Fitting a minibinder to sporulation thiol-disulfide oxidoreductase A

An exposed patch of proline, leucine and phenylalanine poses an awkward chemical problem. It offers nonpolar surface to bury, but a binder has to cover it while also accommodating the polar loops and charged side chains around it. Such was the site on this target, sporulation thiol-disulfide oxidoreductase A from Burkholderiales.

The target sequence: MVRSMNHSSEMTMASQTRRQLALGLGLGALWPWASALAQAPSEAALEALAPAMPRLGDVLKVPSIRLLTGQNFQYERQPLLLYWWSSTCPFCALQSPSMQALWDSQKSRGLRMLALSIDKKPEDAQAYLQKRGYTFPSAWASPAWRQQFPKPKGLPITLLMDSQHKVMLAEKGQMFAEDVEAISRLL

The starting design, a 64-residue helical minibinder: MSRRERRRERNYRREIEEEPEEVEEMLEIGEEALKHDDDYGSPQFIRRFRLLKRLFEEYERENQ

This is the structural model for those sequences.
């Protein structure tokens, strides 16, 4: 029994069309080999996909993603804070302590946070979080995943969506501690 | 200079005063990132990075 994939008009992980190529039938079956299927877009290709910053009221839908801890990130009808960062971003280093403080103060009150690392390797993001003691939920935004949910140019990028997935805050560049703390008043 | 730019400069000075060794490390990281990562090459990033670096250099001179 074959299950059809559901497509959404929103930016979701399911928006990509997965072609079910049969593992070749008959002797010597042909299809794109693993290298072609696993080929990741270059950073130049990803930068060409970079959208404008979301505007207030835009509806965003985050595709499914696995956290660095191994769990799938679950997002329901709750406010969602997105934080694009990397371990080599100096302004991210200056903002992340405030993001951690916000996470610590708001996680028991239902805040969902997803920090999206654009590090070249997930191990770099994981090592950085461990070194700094950061515990906010984090995922590696692989090149392939970023084709489904492209990042605007710049780092850090902070987006807050309400429980209806509408953008309430869109900030490009470092937010300072008082600005990050003020996010709690929008939740 | 706009109100947001004045706030940014004040906050940079505060971060430098409070954690100068961390800011120095971040500047070294940022210099390396500019060599290798197009995402750090935006005009806004470059302007802000140069401002932070200039303010840090001023701090070093004043505290020599």
């Amino acid at each position: 029994m074959v299950r059809s994939m559901n497509h959404s008009s929103e930016m979701t992980m399911a928006s990509q069309t997965r072609r079910q190529l049969a593992l070749g039938l008959g002797l010597g079956a042909l299809w794109p080999w693993a290298s072609a299927l696993a080929q990741a877009p270059s950073e130049a290709a990803l930068e060409a996909l970079a959208p404008a910053m979301p505007r207030l009221g835009d509806v965003l839908k985050v595709p499914s993603i696995r956290l660095l801890t191994g769990q799938n990130f679950q997002y329901e009808r709750q406010p969602l804070l997105l934080y694009w960062w990397s371990s080599t971003c100096p302004f991210c280093a200056l903002q992340s302590p405030s993001m951690q403080a916000l996470w610590d103060s708001q996680k028991s009150r239902g805040l969902r946070m997803l920090a999206l690392s654009i590090d070249k390797k997930p191990e770099d993001a994981q090592a950085y979080l461990q070194k700094r003691g950061y515990t906010f939920p984090s995922a590696w935004a692989s090149p392939a995943w970023r084709q489904q949910f492209p990042k605007p140019k710049g780092l850090p990028i902070t987006l807050l969506m309400d429980s209806q997935h509408k953008v309430m805050l869109a900030e490009k560049g470092q937010m300072f501690a008082e600005d990050v703390e003020a996010i709690s008043r929008l939740l | 200079m706009s109100r947001r730019e004045r706030r940014r400069e004040r906050n940079y000075r505060r971060e430098i005063e409070e954690e100068p060794e961390e800011v120095e490390e971040m500047l070294e990281i940022g210099e390396e990132a500019l060599k290798h990562d197009d995402d750090y090459g935006s005009p806004q990033f470059i302007r802000r990075f140069r401002l932070l670096k200039r303010l840090f250099e001023e701090y070093e001179r004043e505290n020599q």

All structures and effects on binding described here were computed, and none has been tested by experiment.

In the starting model, the binder's first helix laid R8, N11 and Y12 against target F176, while its R7 and R14 paired with target E178. The second helix brought M26 and I29 to the target's stretch from T88 to A93, and the third set F45, R48 and F49 against target F91. From the loop between those two helices, binder Y40 reached target T88, C89 and L155. Each candidate carried one substitution and was compared with the reference, the best design up to that point.

D39->M, in the binder's loop, was predicted to be neutral. The aspartate had formed a salt bridge with target K151 but also sat near the like charge of target E47. Methionine gave up both and packed against target I118. The gains and losses may have roughly cancelled, and the starting design remained the reference.

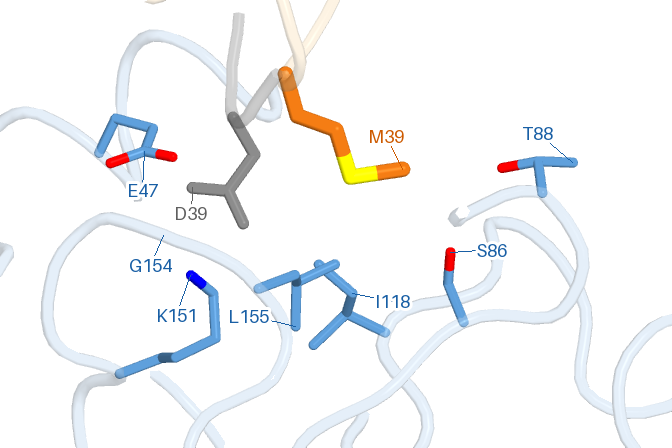
D39->M near target E47, I118 and K151, with the old side chain in gray, the new one in orange and target residues in blue. Here and below, any dashes link polar atoms that lie close in one sampled model; only those that persist from model to model count as bonds in the text.

E19->I, in the turn between the first two helices, was predicted to be beneficial. The glutamate had no lasting contact with the target, and isoleucine only grazed target L94. Elsewhere, binder E15 gained packing on target F176, E25 a salt bridge to target R132, and M26 contact with target F91, although a few contacts were lost, including binder R4's salt bridge. The benefit may have come from this resettling as much as from the isoleucine itself. This candidate became the reference.

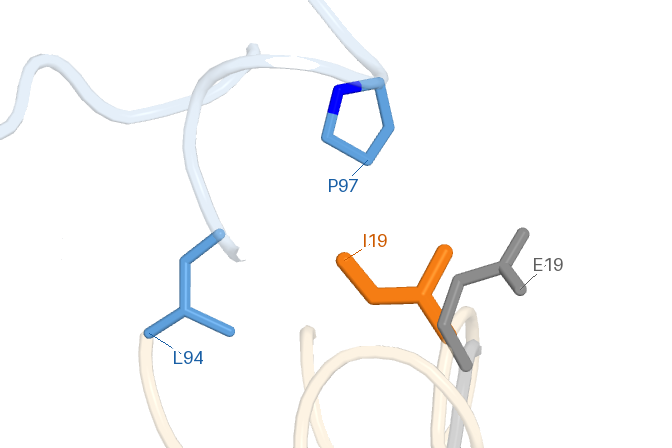
E19->I with target L94 and P97, the old binder overlaid on the new pose.

Y12->M, in the first helix, was inferior by the score. Tyrosine had touched both F91 and F176 of the target, whereas methionine kept only F176, and binder M26 lost its contact with F91 too. A broad ring seemed better suited than a flexible chain to spanning two phenylalanines.

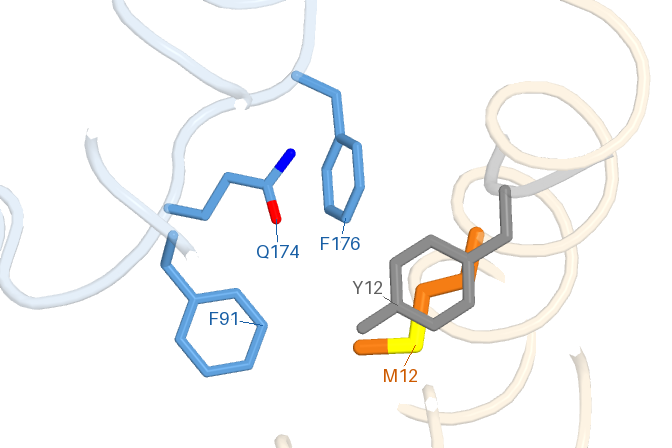
Y12->M beside target F91, Q174 and F176.

The loop substitution D39->Y was predicted to be deleterious. In this reference, the aspartate's only steady feature was its closeness to target E47. Tyrosine removed that repulsion but found no stable partner. The contacts did not explain the decline, though evidently removing the charge was not enough to help.

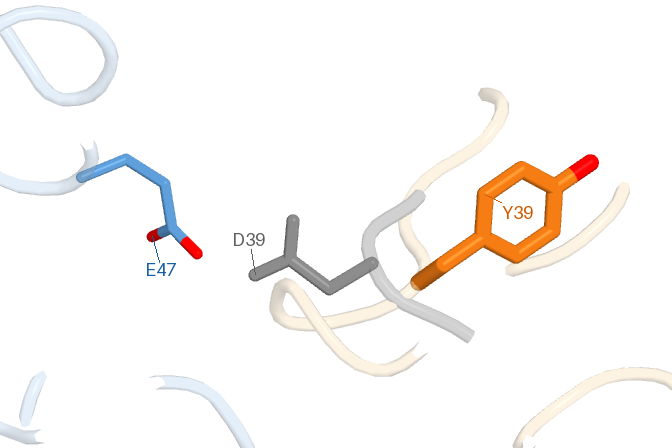
D39->Y and target E47.

With L52->P, in the third helix, predicted binding fell sharply. Leucine had made only glancing contact with target L94, and the proline variant could not be placed reliably on the target. Proline lacks the amide hydrogen that a helix needs, so damage to the binder's fold was a likelier cause than the loss of one light contact.

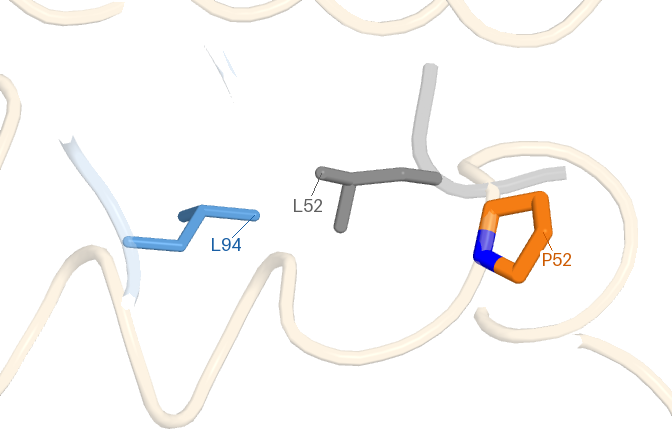
L52->P near target L94.

M26->V, in the second helix, scored as inferior. Methionine had lain against target P90, F91 and L94. Valine kept P90 and L94 but no longer reached F91, and a new hydrogen bond from binder Y12 to target Q174 did not compensate. Valine's branch so close to the backbone may have fitted poorly here.

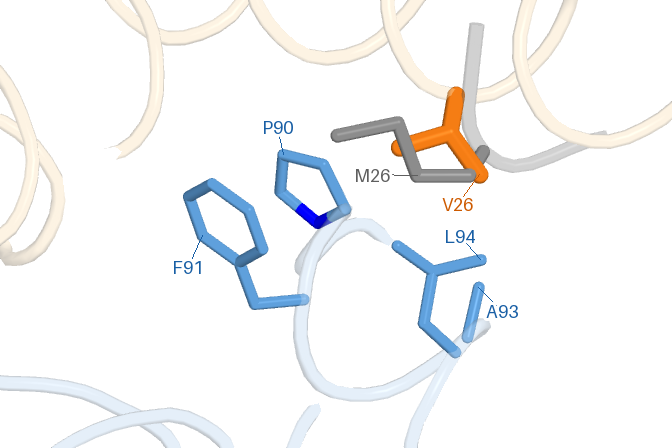
M26->V among target P90, F91, A93 and L94.

In the third helix, F45->L was predicted to be deleterious. Phenylalanine had rested on target P90 and F91, while leucine merely brushed target F91, G154, L155 and G173. Aromatic faces pack well against proline and other aromatic rings, and being nonpolar was apparently not sufficient.

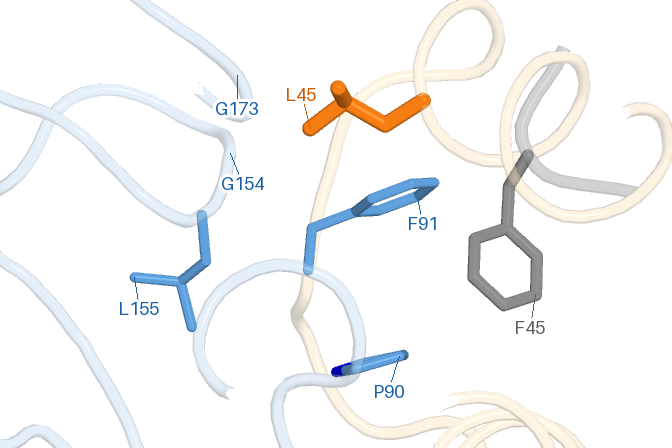
F45->L with target P90, F91, G154, L155 and G173.

I29->A, in the second helix, was predicted to be strongly beneficial. Isoleucine had packed against target T88 and P90, and alanine retained only P90. However, binder Y40 gained a backbone-to-backbone hydrogen bond with target L155, and binder D39 no longer sat close to target E47. The smaller side chain plausibly let the neighboring loop seat better, and alanine also favors a helix. The reference was now E19->I/I29->A.

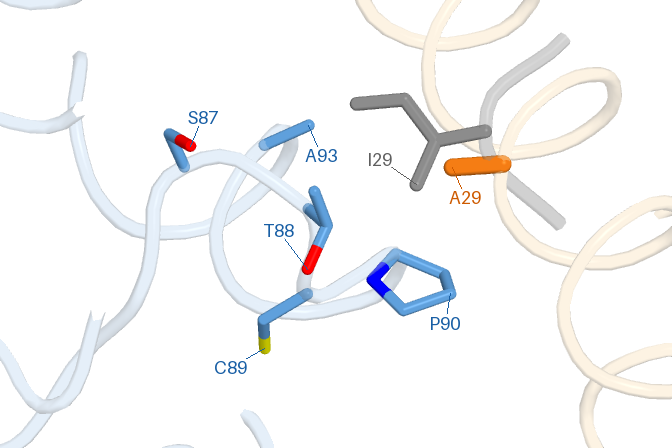
I29->A beside target S87, T88, C89, P90 and A93.

G41->N, in the binder's loop, left the score about where it was. Glycine had lightly touched target K153 and G154, and asparagine made no consistent contact. Next door, binder Y40 lost its hydrogen bonds to target T88 and its packing on C89, at surprisingly little predicted cost. The substitution was not kept.

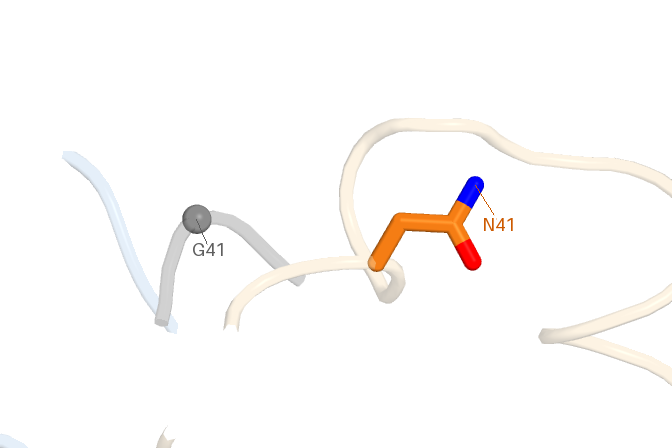
G41->N, with the old binder overlaid on the new pose and no target residue near enough to draw.

For N11->E, in the first helix, the predicted effect was severely deleterious. Asparagine had packed on target F176, and with glutamate the model settled on no dependable binding arrangement. Target E178 and D179 lie close by, so the added negative charge was probably unwelcome.

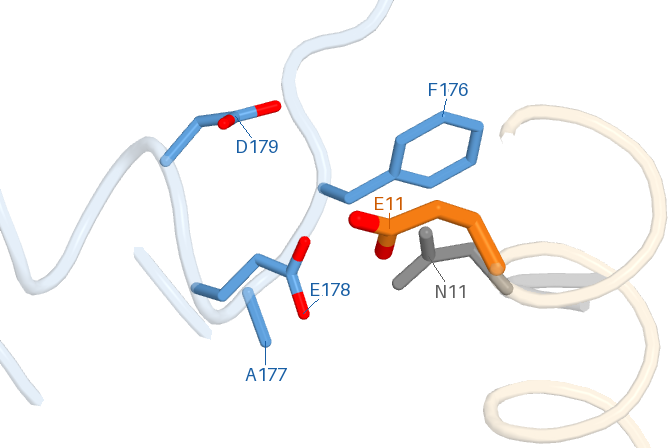
N11->E near target F176, A177, E178 and D179, with the variant overlaid on the earlier design's pose.

R48->M, in the third helix, was far inferior by the score. Arginine had lain against target F91, and the methionine variant's position on the target was uncertain. A guanidinium group can stack on an aromatic ring and attract its electron-rich face. Methionine offers length without that flat, charged end, which may have been what mattered.

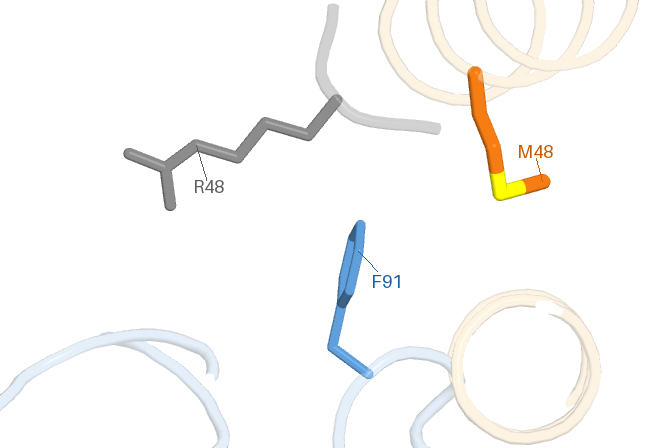
R48->M and target F91, with the variant overlaid on the earlier design's pose.

F45->Y added a single hydroxyl in the third helix and was predicted to be highly deleterious. Tyrosine kept target F91 but lost P90, and the binder shifted. Binder F49 took up contact with P90, while binder E25 came away from target A93 and Y128. The snug, nonpolar spot apparently had no place for the extra polar group.

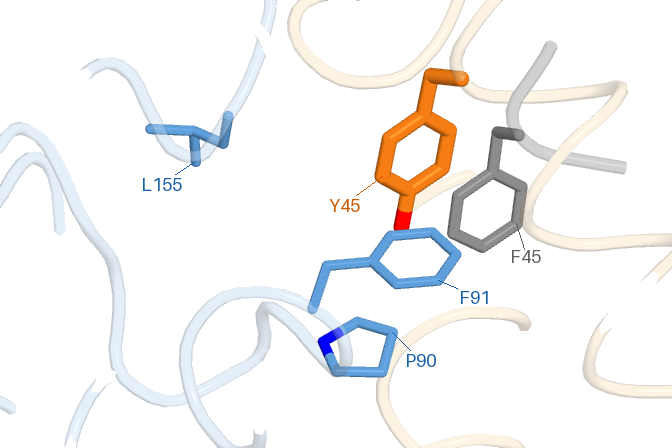
F45->Y beside target P90, F91 and L155.

Back in the loop, G41->Y was predicted to be neutral. The ring found no steady partner to replace glycine's light touch on target K153 and G154, and binder Y40 lost its hydrogen bonds to target T88 and L155. As with asparagine, a side chain here disturbed the neighbor without clearly changing the score, and the reference stood.

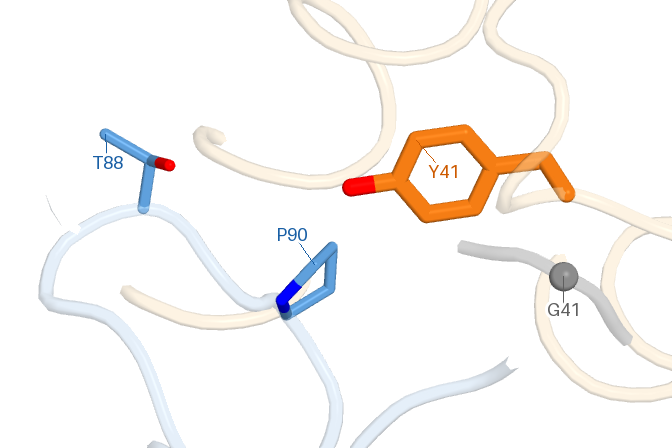
G41->Y near target T88 and P90, with the old binder overlaid on the new pose.

G41->E proved inferior by the score. Glutamate likewise made no lasting contact, and binder Y40 lost the same hydrogen bonds as in the tyrosine variant, so those losses could not explain the difference. One possibility was that another negative charge was poorly tolerated in a loop already rich in aspartate.

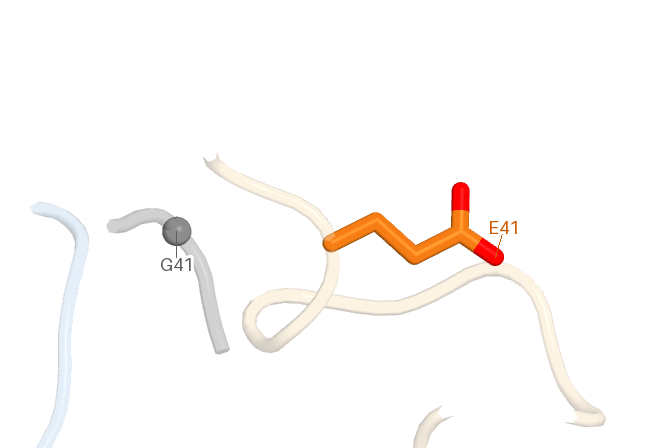
G41->E, with the old binder overlaid on the new pose and no target residue within drawing range.

F45->S, in the third helix, brought a large drop in predicted binding. Serine removed the ring that had covered target P90 and F91, and no trustworthy complex emerged. With leucine, tyrosine and serine all scoring below phenylalanine, this position appeared to need both the ring's shape and its nonpolar edge.

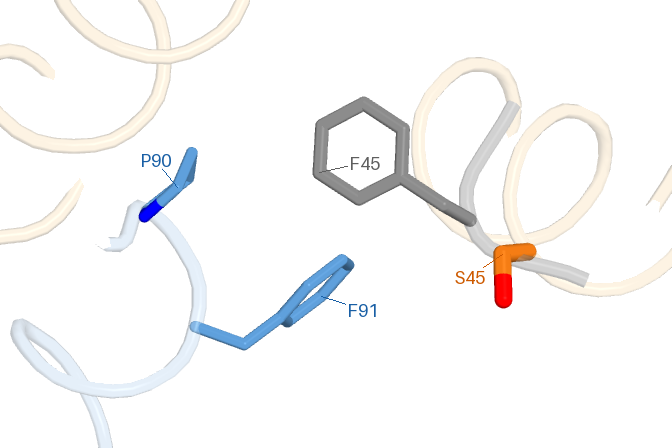
F45->S with target P90 and F91, the variant overlaid on the earlier design's pose.

V23->W, in the second helix, was predicted to be strongly deleterious. Valine had just reached target L94. Tryptophan packed against it, but the binder moved: its N11 and Y12 left target F176, and its R7 lost the salt bridge to target D179. Binder R4 picked up both partners without rescuing the score. The bulky indole seemed to win one local contact by displacing the first helix.

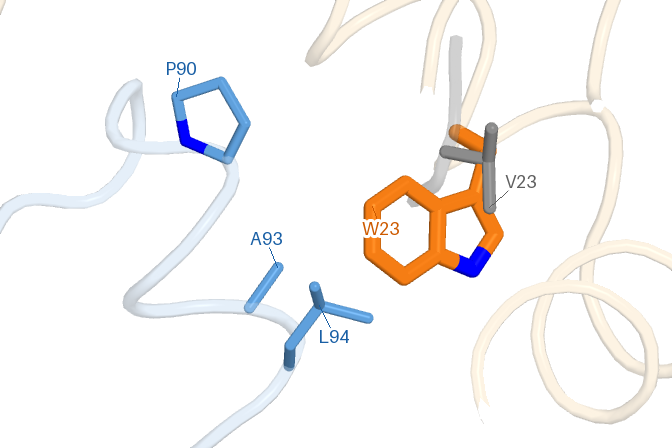
V23->W near target P90, A93 and L94, with the old binder overlaid on the new pose.

M26->G, also in the second helix, was superior by the score. Methionine's packing on target P90, F91 and L94 gave way to faint contact with P90, A93 and L94. Binder L52 now packed properly on target L94, although binder Y40 lost hydrogen bonds to target T88 and L155. Since valine had scored worse here, smaller was not simply better. Removing the side chain entirely may have made room for the binder to settle around L94, whereas valine kept bulk near the backbone while losing methionine's reach. This candidate became the reference.

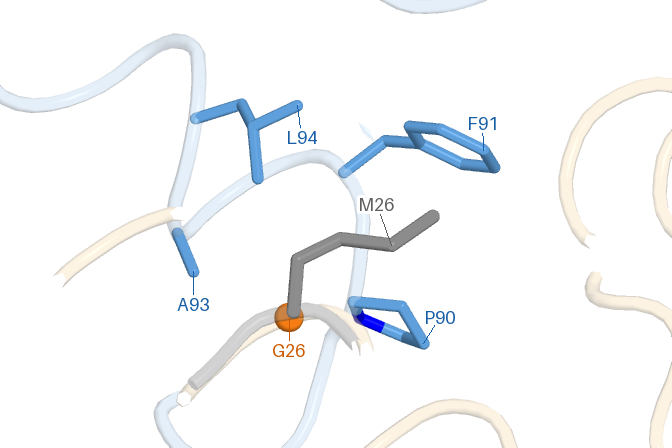
M26->G among target P90, F91, A93 and L94.

The best design overall was therefore E19->I/M26->G/I29->A. It was far superior to the start by the score, and its interface was predicted with confidence.

Its sequence: MSRRERRRERNYRREIEEIPEEVEEGLEAGEEALKHDDDYGSPQFIRRFRLLKRLFEEYERENQ

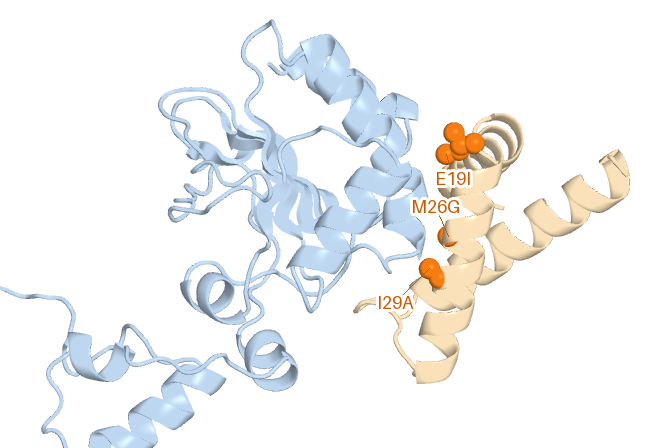
The final complex, with the target in pale blue, the binder in pale orange and the side chains that differ from the start as orange spheres.

The predictions favored a binder that surrounded the target's exposed rings with flat side chains: phenylalanine at binder position 45 on target P90 and F91, arginine at 48 on F91, and tyrosine at 12 across F91 and F176. Neutral N11 suited the spot beside target F176 far better than glutamate. Where the second helix crossed target P90, the preference was for very little bulk, with alanine at 29 and glycine at 26. Near target L94, the favored binder residues were isoleucine at 19, a modest valine at 23 and leucine at 52.

Polar contacts framed this core in the final model, though their positions were not varied. Binder R7 and R14 paired with the target's acidic patch at E178 and D179, E15 bonded to target Q174, and E25 met target Y128 and R132. Binder Y40 packed on target C89, P90 and L155 and bonded to the backbone of T88 and G154. The substitutions tried on either side of it, at 39 and 41, offered no predicted gain.

The changes to avoid, by these predictions, were negative charge at binder positions 11 and 41, valine at 26, a large ring at 23, proline in the third helix, and replacing the side chains that lay against target F91, even with one as similar as tyrosine is to phenylalanine.